# Tuning a minibinder against a haloacid dehalogenase

The surface this binder covers on a haloacid dehalogenase from Globicatella has two neighboring patches. One is a helix and its flanking loops, where tyrosine, threonine and isoleucine side chains lie among charged groups. The other is polar, built around a histidine, an asparagine and an arginine. Our 66-residue minibinder lays its first helix across both, while its second helix reaches in with a salt bridge.

Target sequence: MKAFIFDMDGVIIDSEKYYALAIQRVVNDYGHEVDQEYTNQFIGTTNTYTWTRIIADFQIDSTPAELTEKMMAYKEQLDEDDGLIFYPGILDLLKRLKAHGFRLAIASSSGMKEIQQTVDVLNAQDYFDFLVSGEAINLSKPDPGIYLHTAKLLEMEPSQCIVIEDSHNGARAAKAAGMYCIGYIDTHYPAQDLSMVDQKIYHHDELDLDQLIQTVYGE

Starting binder: QTIEEIKYDLRQALKELWAPIMSEVVALKRKKKKGSGGEQIIYQAQIDALEAEAARVDQGIEALSQ

The predicted pose of the binder on its target:
Amino acid sequence: MKAFIFDMDGVIIDSEKYYALAIQRVVNDYGHEVDQEYTNQFIGTTNTYTWTRIIADFQIDSTPAELTEKMMAYKEQLDEDDGLIFYPGILDLLKRLKAHGFRLAIASSSGMKEIQQTVDVLNAQDYFDFLVSGEAINLSKPDPGIYLHTAKLLEMEPSQCIVIEDSHNGARAAKAAGMYCIGYIDTHYPAQDLSMVDQKIYHHDELDLDQLIQTVYGE
Amino acid sequence: QTIEEIKYDLRQALKELWAPIMSEVVALKRKKKKGSGGEQIIYQAQIDALEAEAARVDQGIEALSQ
Repeated sequence: MKAFIFDMDGVIIDSEKYYALAIQRVVNDYGHEVDQEYTNQFIGTTNTYTWTRIIADFQIDSTPAELTEKMMAYKEQLDEDDGLIFYPGILDLLKRLKAHGFRLAIASSSGMKEIQQTVDVLNAQDYFDFLVSGEAINLSKPDPGIYLHTAKLLEMEPSQCIVIEDSHNGARAAKAAGMYCIGYIDTHYPAQDLSMVDQKIYHHDELDLDQLIQTVYGE
Repeated sequence: QTIEEIKYDLRQALKELWAPIMSEVVALKRKKKKGSGGEQIIYQAQIDALEAEAARVDQGIEALSQ
């Protein structure tokens, strides 16, 4: 039995582009202008830290909670108006995985609404056996709990699961769960420390599923 | 736990320490703006102390990013 578990943000969709644009729009509403080089420093940080830093940088008369709310509203508007940005090769990878007998899941830090939207827009509902929201079950990376929970839903031992992740904390969670971890790297963003992963790829088409099956499952 | 994982976790903890210090600075600046002359002096002294502490935390964040 084989299982493949997807992180969503940074693997299936490029959500960082729209978060960067949303931050830029909020900052612009207060009379200032920033670019992606500035917003890159906040990738992987909390919303509280992000907005406290921006408030201090630009002397904005607001609170981190208020600015987070504005950012999320702009992010949602970008998703709806401009459409989700899917990484190339993702649908073909899903098809190849199913053809090789993999059970599939998404395990994401995002809310279930965002996960369901992603699957709906990709028209991929029938590929995934489970959709798991870390937010909905209150389990956050780098704690392995989301991946262990997902393996339990799939009725798989952790050693039978392969994870694809783009983040330091996500990769730590997968390895702490005892899973094989593929690091997916988008070079448009600052490099993350993925030194703990078992394999690194820059395009989903790089995955040789016959090789991967041999490596993880033996024979 | 690797040294790089420990450095990452400590850097995030320092950011969590930095944020409430600077949030208090922002709040004190608002109080100073509305205060009398004597109150403004007191608030400014508090702001100066907190900004110095935040700067020391920032130095730690920077060092752990090396």

All structures and binding effects here are predicted by computer, and none was measured in a lab. Each step makes one or more swaps in the parent, meaning the best design so far.

## Step 1: K15R

K15R in the binder is expected to raise affinity for the target. The lysine, on helix 1, rests against target Y49, and arginine keeps that contact while also reaching target T45. Its broad, flat tip probably covers this surface better.

Elsewhere, binder Q12 and R30 gain hydrogen bonds to the target backbone at G44 and I60, respectively, and binder V26 meets target A56. This design becomes the parent.

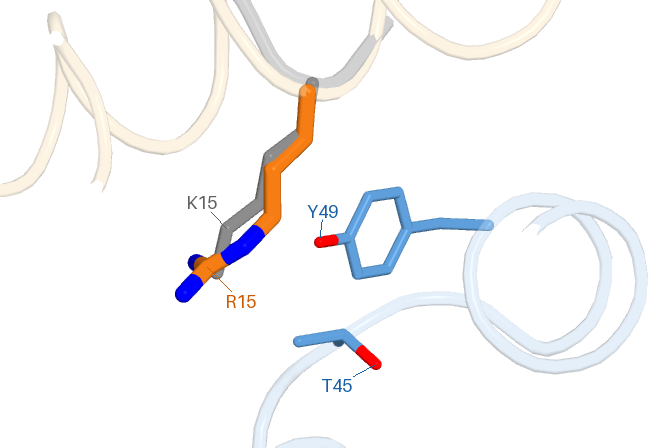
K15R beside target T45 and Y49, with the old side chain in gray, the new one in orange and target residues in blue. Each close-up shows one of several predicted models, with close polar atoms joined by dashes; the discussion ignores those that don't recur across predictions.

## Step 2: D58L

Placed in the parent, D58L shifts predicted binding sharply for the worse. The aspartate on helix 2 forms a salt bridge with target R53. Leucine has no charge to offer that arginine, which may be why the variant cannot be placed reliably on the target.

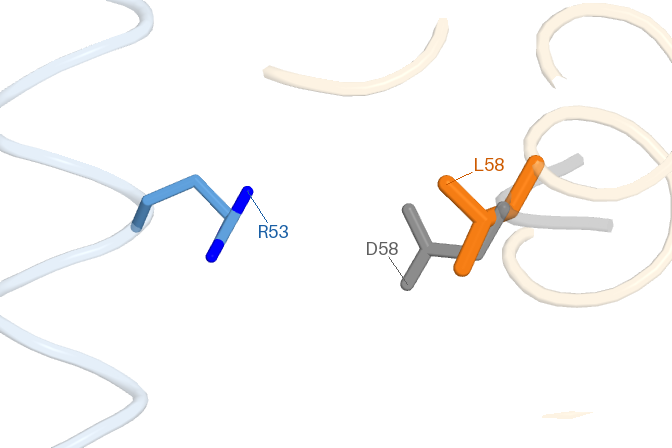
D58L beside target R53.

## Step 3: D9E

I'd call D9E a heavy loser for predicted binding. Binder D9, on helix 1, pairs with target R172, and with glutamate there no convincing complex emerges. The charge is unchanged, so the likely problem is the extra carbon, which would move the acid out of position.

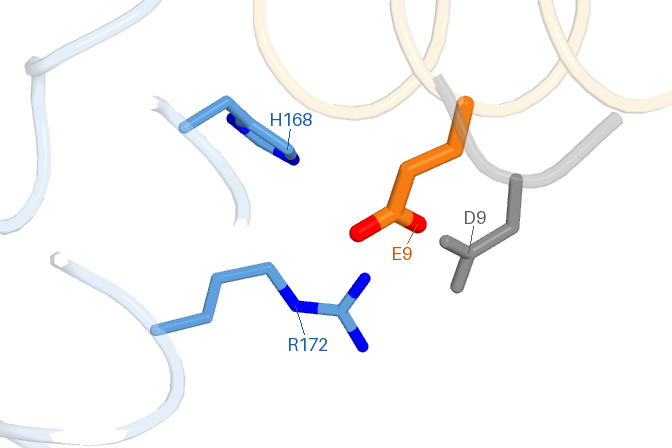
D9E with target H168 and R172.

## Step 4: R15Q/S23R/D58S

The forecast for R15Q/S23R/D58S: a major setback. In the parent, R15 lies against target T45 and Y49, S23 grazes target T52, and D58 pairs with target R53. The variant has no dependable binding position. Removing the salt bridge is a plausible cause, but the three swaps cannot be separated.

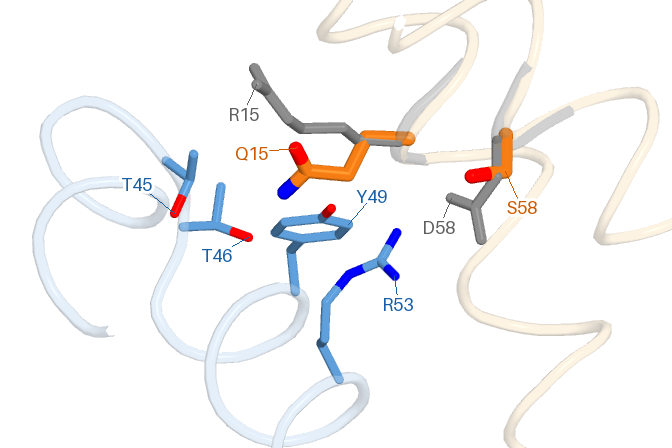
R15Q and D58S laid onto the parent's pose, with target T45, T46, Y49 and R53.

## Step 5: S23L

S23L is expected to raise affinity substantially. The small serine on helix 1 hardly reaches target T52, whereas leucine settles against both T52 and P64 of the target. A threonine methyl group and a proline ring make good nonpolar partners, and burying them probably explains the gain. L23 joins R15 in the parent.

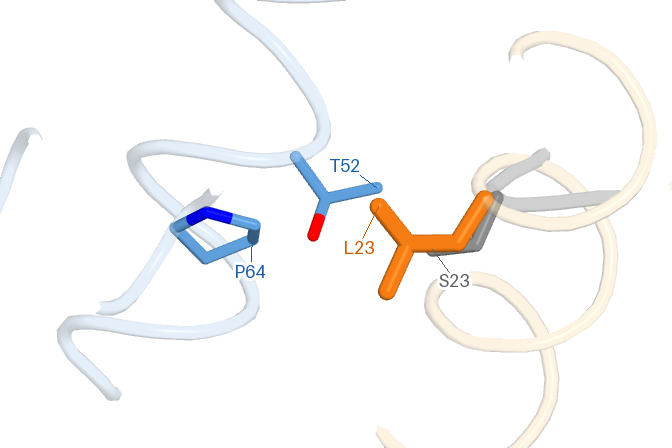
S23L with target T52 and P64.

## Step 6: Q1M

Added to the parent, Q1M leaves modelled binding about where it was. Glutamine and methionine each just brush target R172 from the loop at the binder's start, so neither seems to contribute much. The parent keeps Q1.

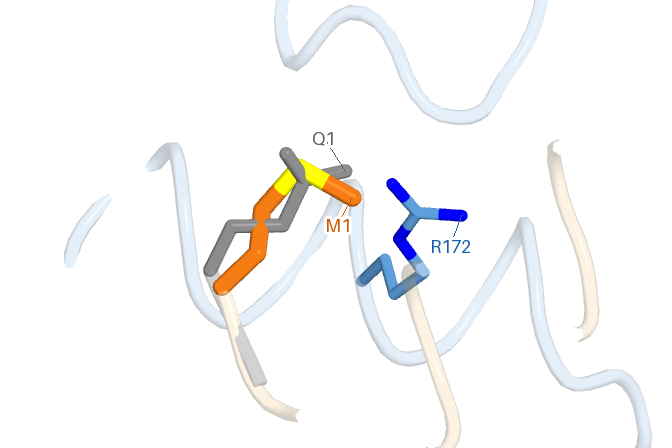
Q1M near target R172.

## Step 7: E5V/Y8F/L23E

Going by the prediction, I'd call E5V/Y8F/L23E a loser by a wide margin. Along the parent's first helix, E5 leans on target R172, Y8 on target H168 and N169, and L23 on target T52 and P64. After the swaps, the binder's placement is uncertain. A charge at the nonpolar site of L23 looks costly, though losing the E5 acid or the Y8 hydroxyl could also matter.

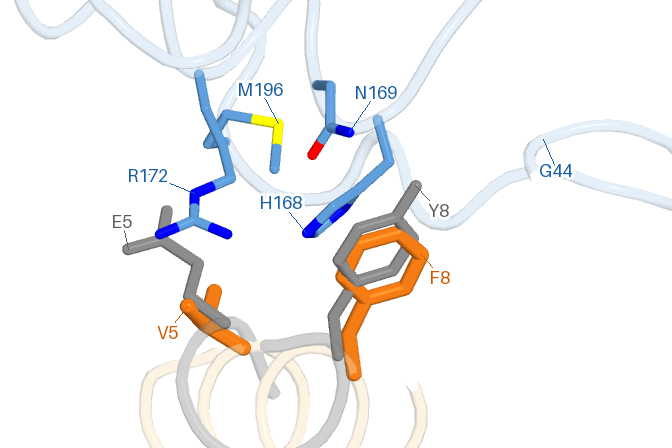
Y8F and E5V with target G44, H168, N169, R172 and M196.

## Step 8: L23T

The computed verdict on L23T: a large setback. Threonine loses leucine's contact with target P64 and only skims target T52. Binder R30 also loses a hydrogen bond to the backbone of target S62. Like the original serine, threonine seems too short and polar to fill this spot.

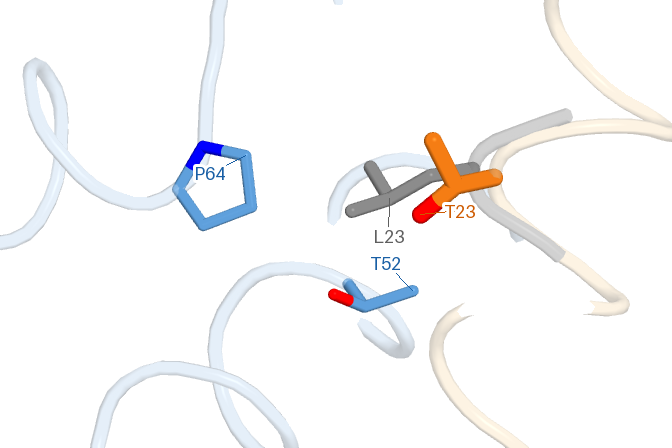
L23T with target T52 and P64.

## Step 9: R15Y/K29G/D58L

R15Y/K29G/D58L is expected to lower affinity steeply. Tyrosine still covers target T45 and Y49, but glycine gives up K29's light touch on target Q59, and leucine drops the salt bridge to target R53. The hydrogen bonds from binder Q12 and R30 to target G44 and S62 go too.

D58L was damaging alone, so it could be responsible here, and glycine may also loosen helix 1. Whether tyrosine suits position 15 remains open.

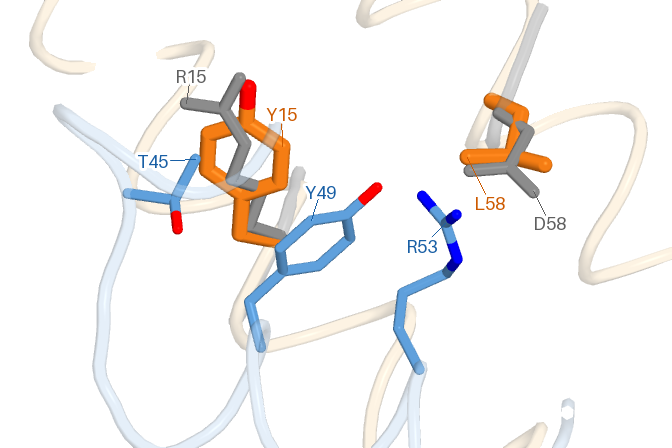
R15Y and D58L with target T45, Y49 and R53.

## Step 10: E4F/D9I/A19K

In the parent, E4F/D9I/A19K gives a strongly unfavorable shift in predicted binding. No trustworthy arrangement is found, so we can only reason from the old helix 1 contacts. Replacing E4 might ease repulsion from target D193. However, isoleucine cannot keep D9's salt bridge to target R172, and lysine may be crowded where little A19 sits against target T52.

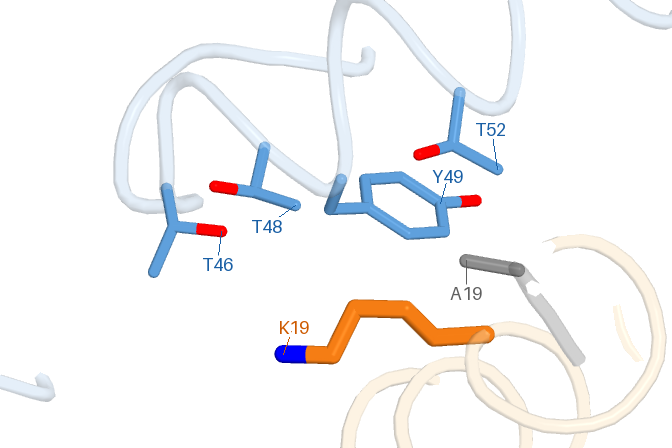
A19K with target T46, T48, Y49 and T52.

## Step 11: Y8S/L23I/R30S

I'd call Y8S/L23I/R30S a big loser for modelled binding. Where tyrosine lay against target H168 and N169, serine only grazes them and R172. Isoleucine holds on to target P64 but lets go of T52.

Replacing binder R30 removes a salt bridge to target D61 and hydrogen bonds to the target backbone at I60 and S62. Binder Q12 also loses its bond to target G44. Contacts thin out all along helix 1, so no single swap can take the blame.

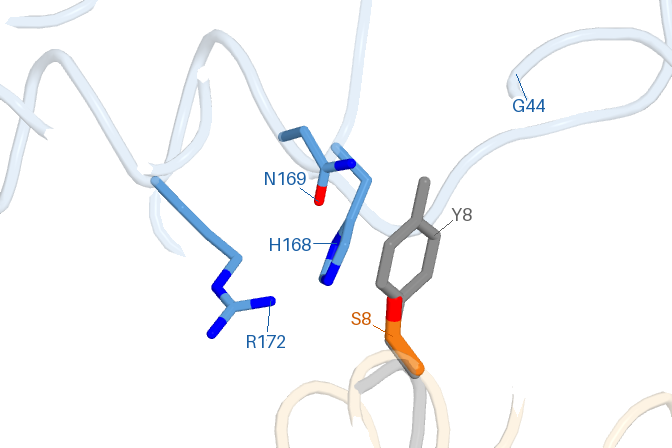
Y8S with target G44, H168, N169 and R172.

## Step 12: A27E

The prediction for A27E: a neutral change. Neither alanine nor glutamate makes lasting contact with the target from this helix 1 position, which probably explains why the charge is tolerated. The swap is not kept.

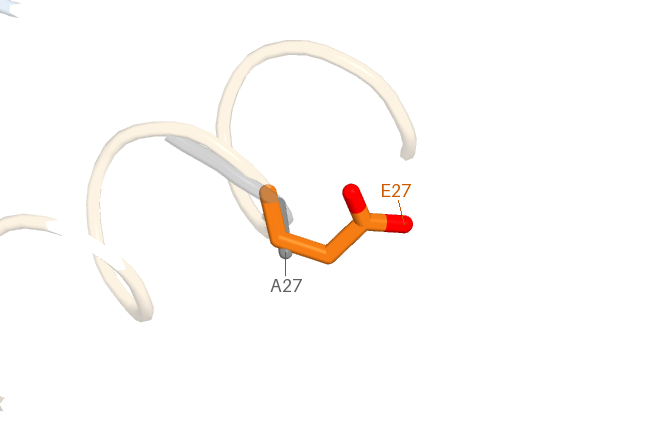
A27E, with no target residue close enough to draw.

## Step 13: D58P

D58P is expected to weaken binding greatly. The salt bridge to target R53 disappears, as does the hydrogen bond from binder R30 to target S62. Proline may also distort helix 2, but helix-friendly leucine fares badly here too, pointing to the missing acid as the shared problem.

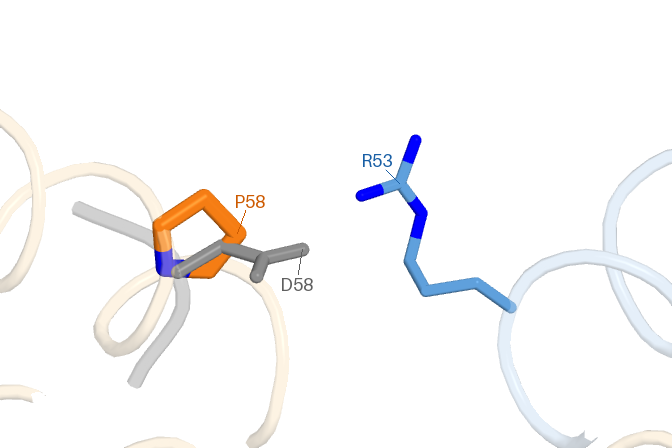
D58P beside target R53.

## Step 14: P20A/V26I/Q59E

Introduced into the parent, P20A/V26I/Q59E shifts predicted binding favorably. Isoleucine sits against target I55, as valine did. Binder positions 20 and 59 have no stable target contact before or after, and binder R30 loses its hydrogen bond to target I60.

The contacts alone don't explain the gain. Isoleucine may bury more nonpolar surface, alanine may steady helix 1, or the new charge on helix 2 may help indirectly. All three swaps carry forward.

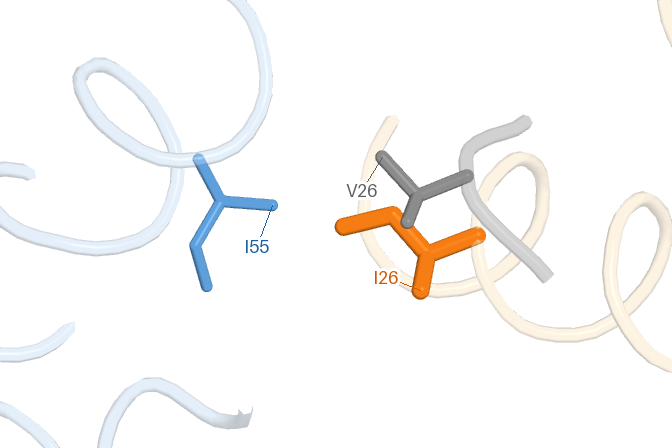
V26I beside target I55.

## Step 15: E24R

I'd call E24R neutral for predicted binding. Neither side chain engages the target consistently from this spot on helix 1. Binder R30 regains its hydrogen bond to target I60 without a clear benefit, and the parent stays as it is.

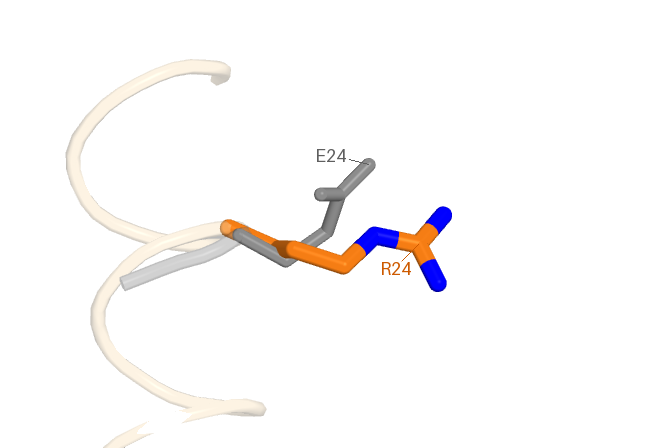
E24R, with no target residue near enough to show.

## What this target wants

The best design overall comes from step 14. It carries K15R/P20A/S23L/V26I/Q59E and is predicted to bind far better than the starting binder, with a confidently modelled interface.

Final binder: QTIEEIKYDLRQALRELWAAIMLEVIALKRKKKKGSGGEQIIYQAQIDALEAEAARVDEGIEALSQ

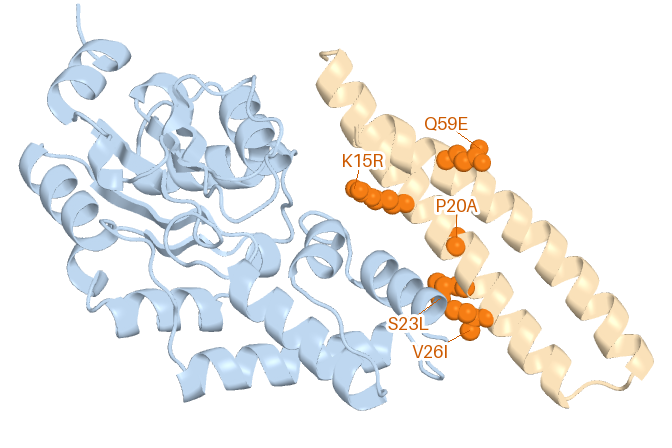
The final complex, with the target in pale blue, the binder in pale orange and side chains that differ from the start as orange spheres.

The predictions favor a well-packed center on helix 1. Binder W18 lies across target Y49, T52 and R53, with small A19 against target T52 and nonpolar I26 against target I55. Single swaps support arginine at binder position 15, spanning target T45 and Y49, and especially leucine at 23, spanning target T52 and P64.

Around that center, they favor matched charges: binder D9 with target R172, binder D58 with target R53, and binder R30 with target D61. The binder's aromatic Y8 covers target H168 and N169, its E5 rests on target R172, and its Q12 and R30 hydrogen-bond to the target backbone. Of these outer residues, only the two aspartates were tested individually.

The modelled outcomes argue against short polar residues at binder position 23, removing the acid at 58, and lengthening the aspartate at 9 even to glutamate. Binder positions 1, 24 and 27 each tolerate the one swap tried, making them the likeliest places to vary without changing predicted binding.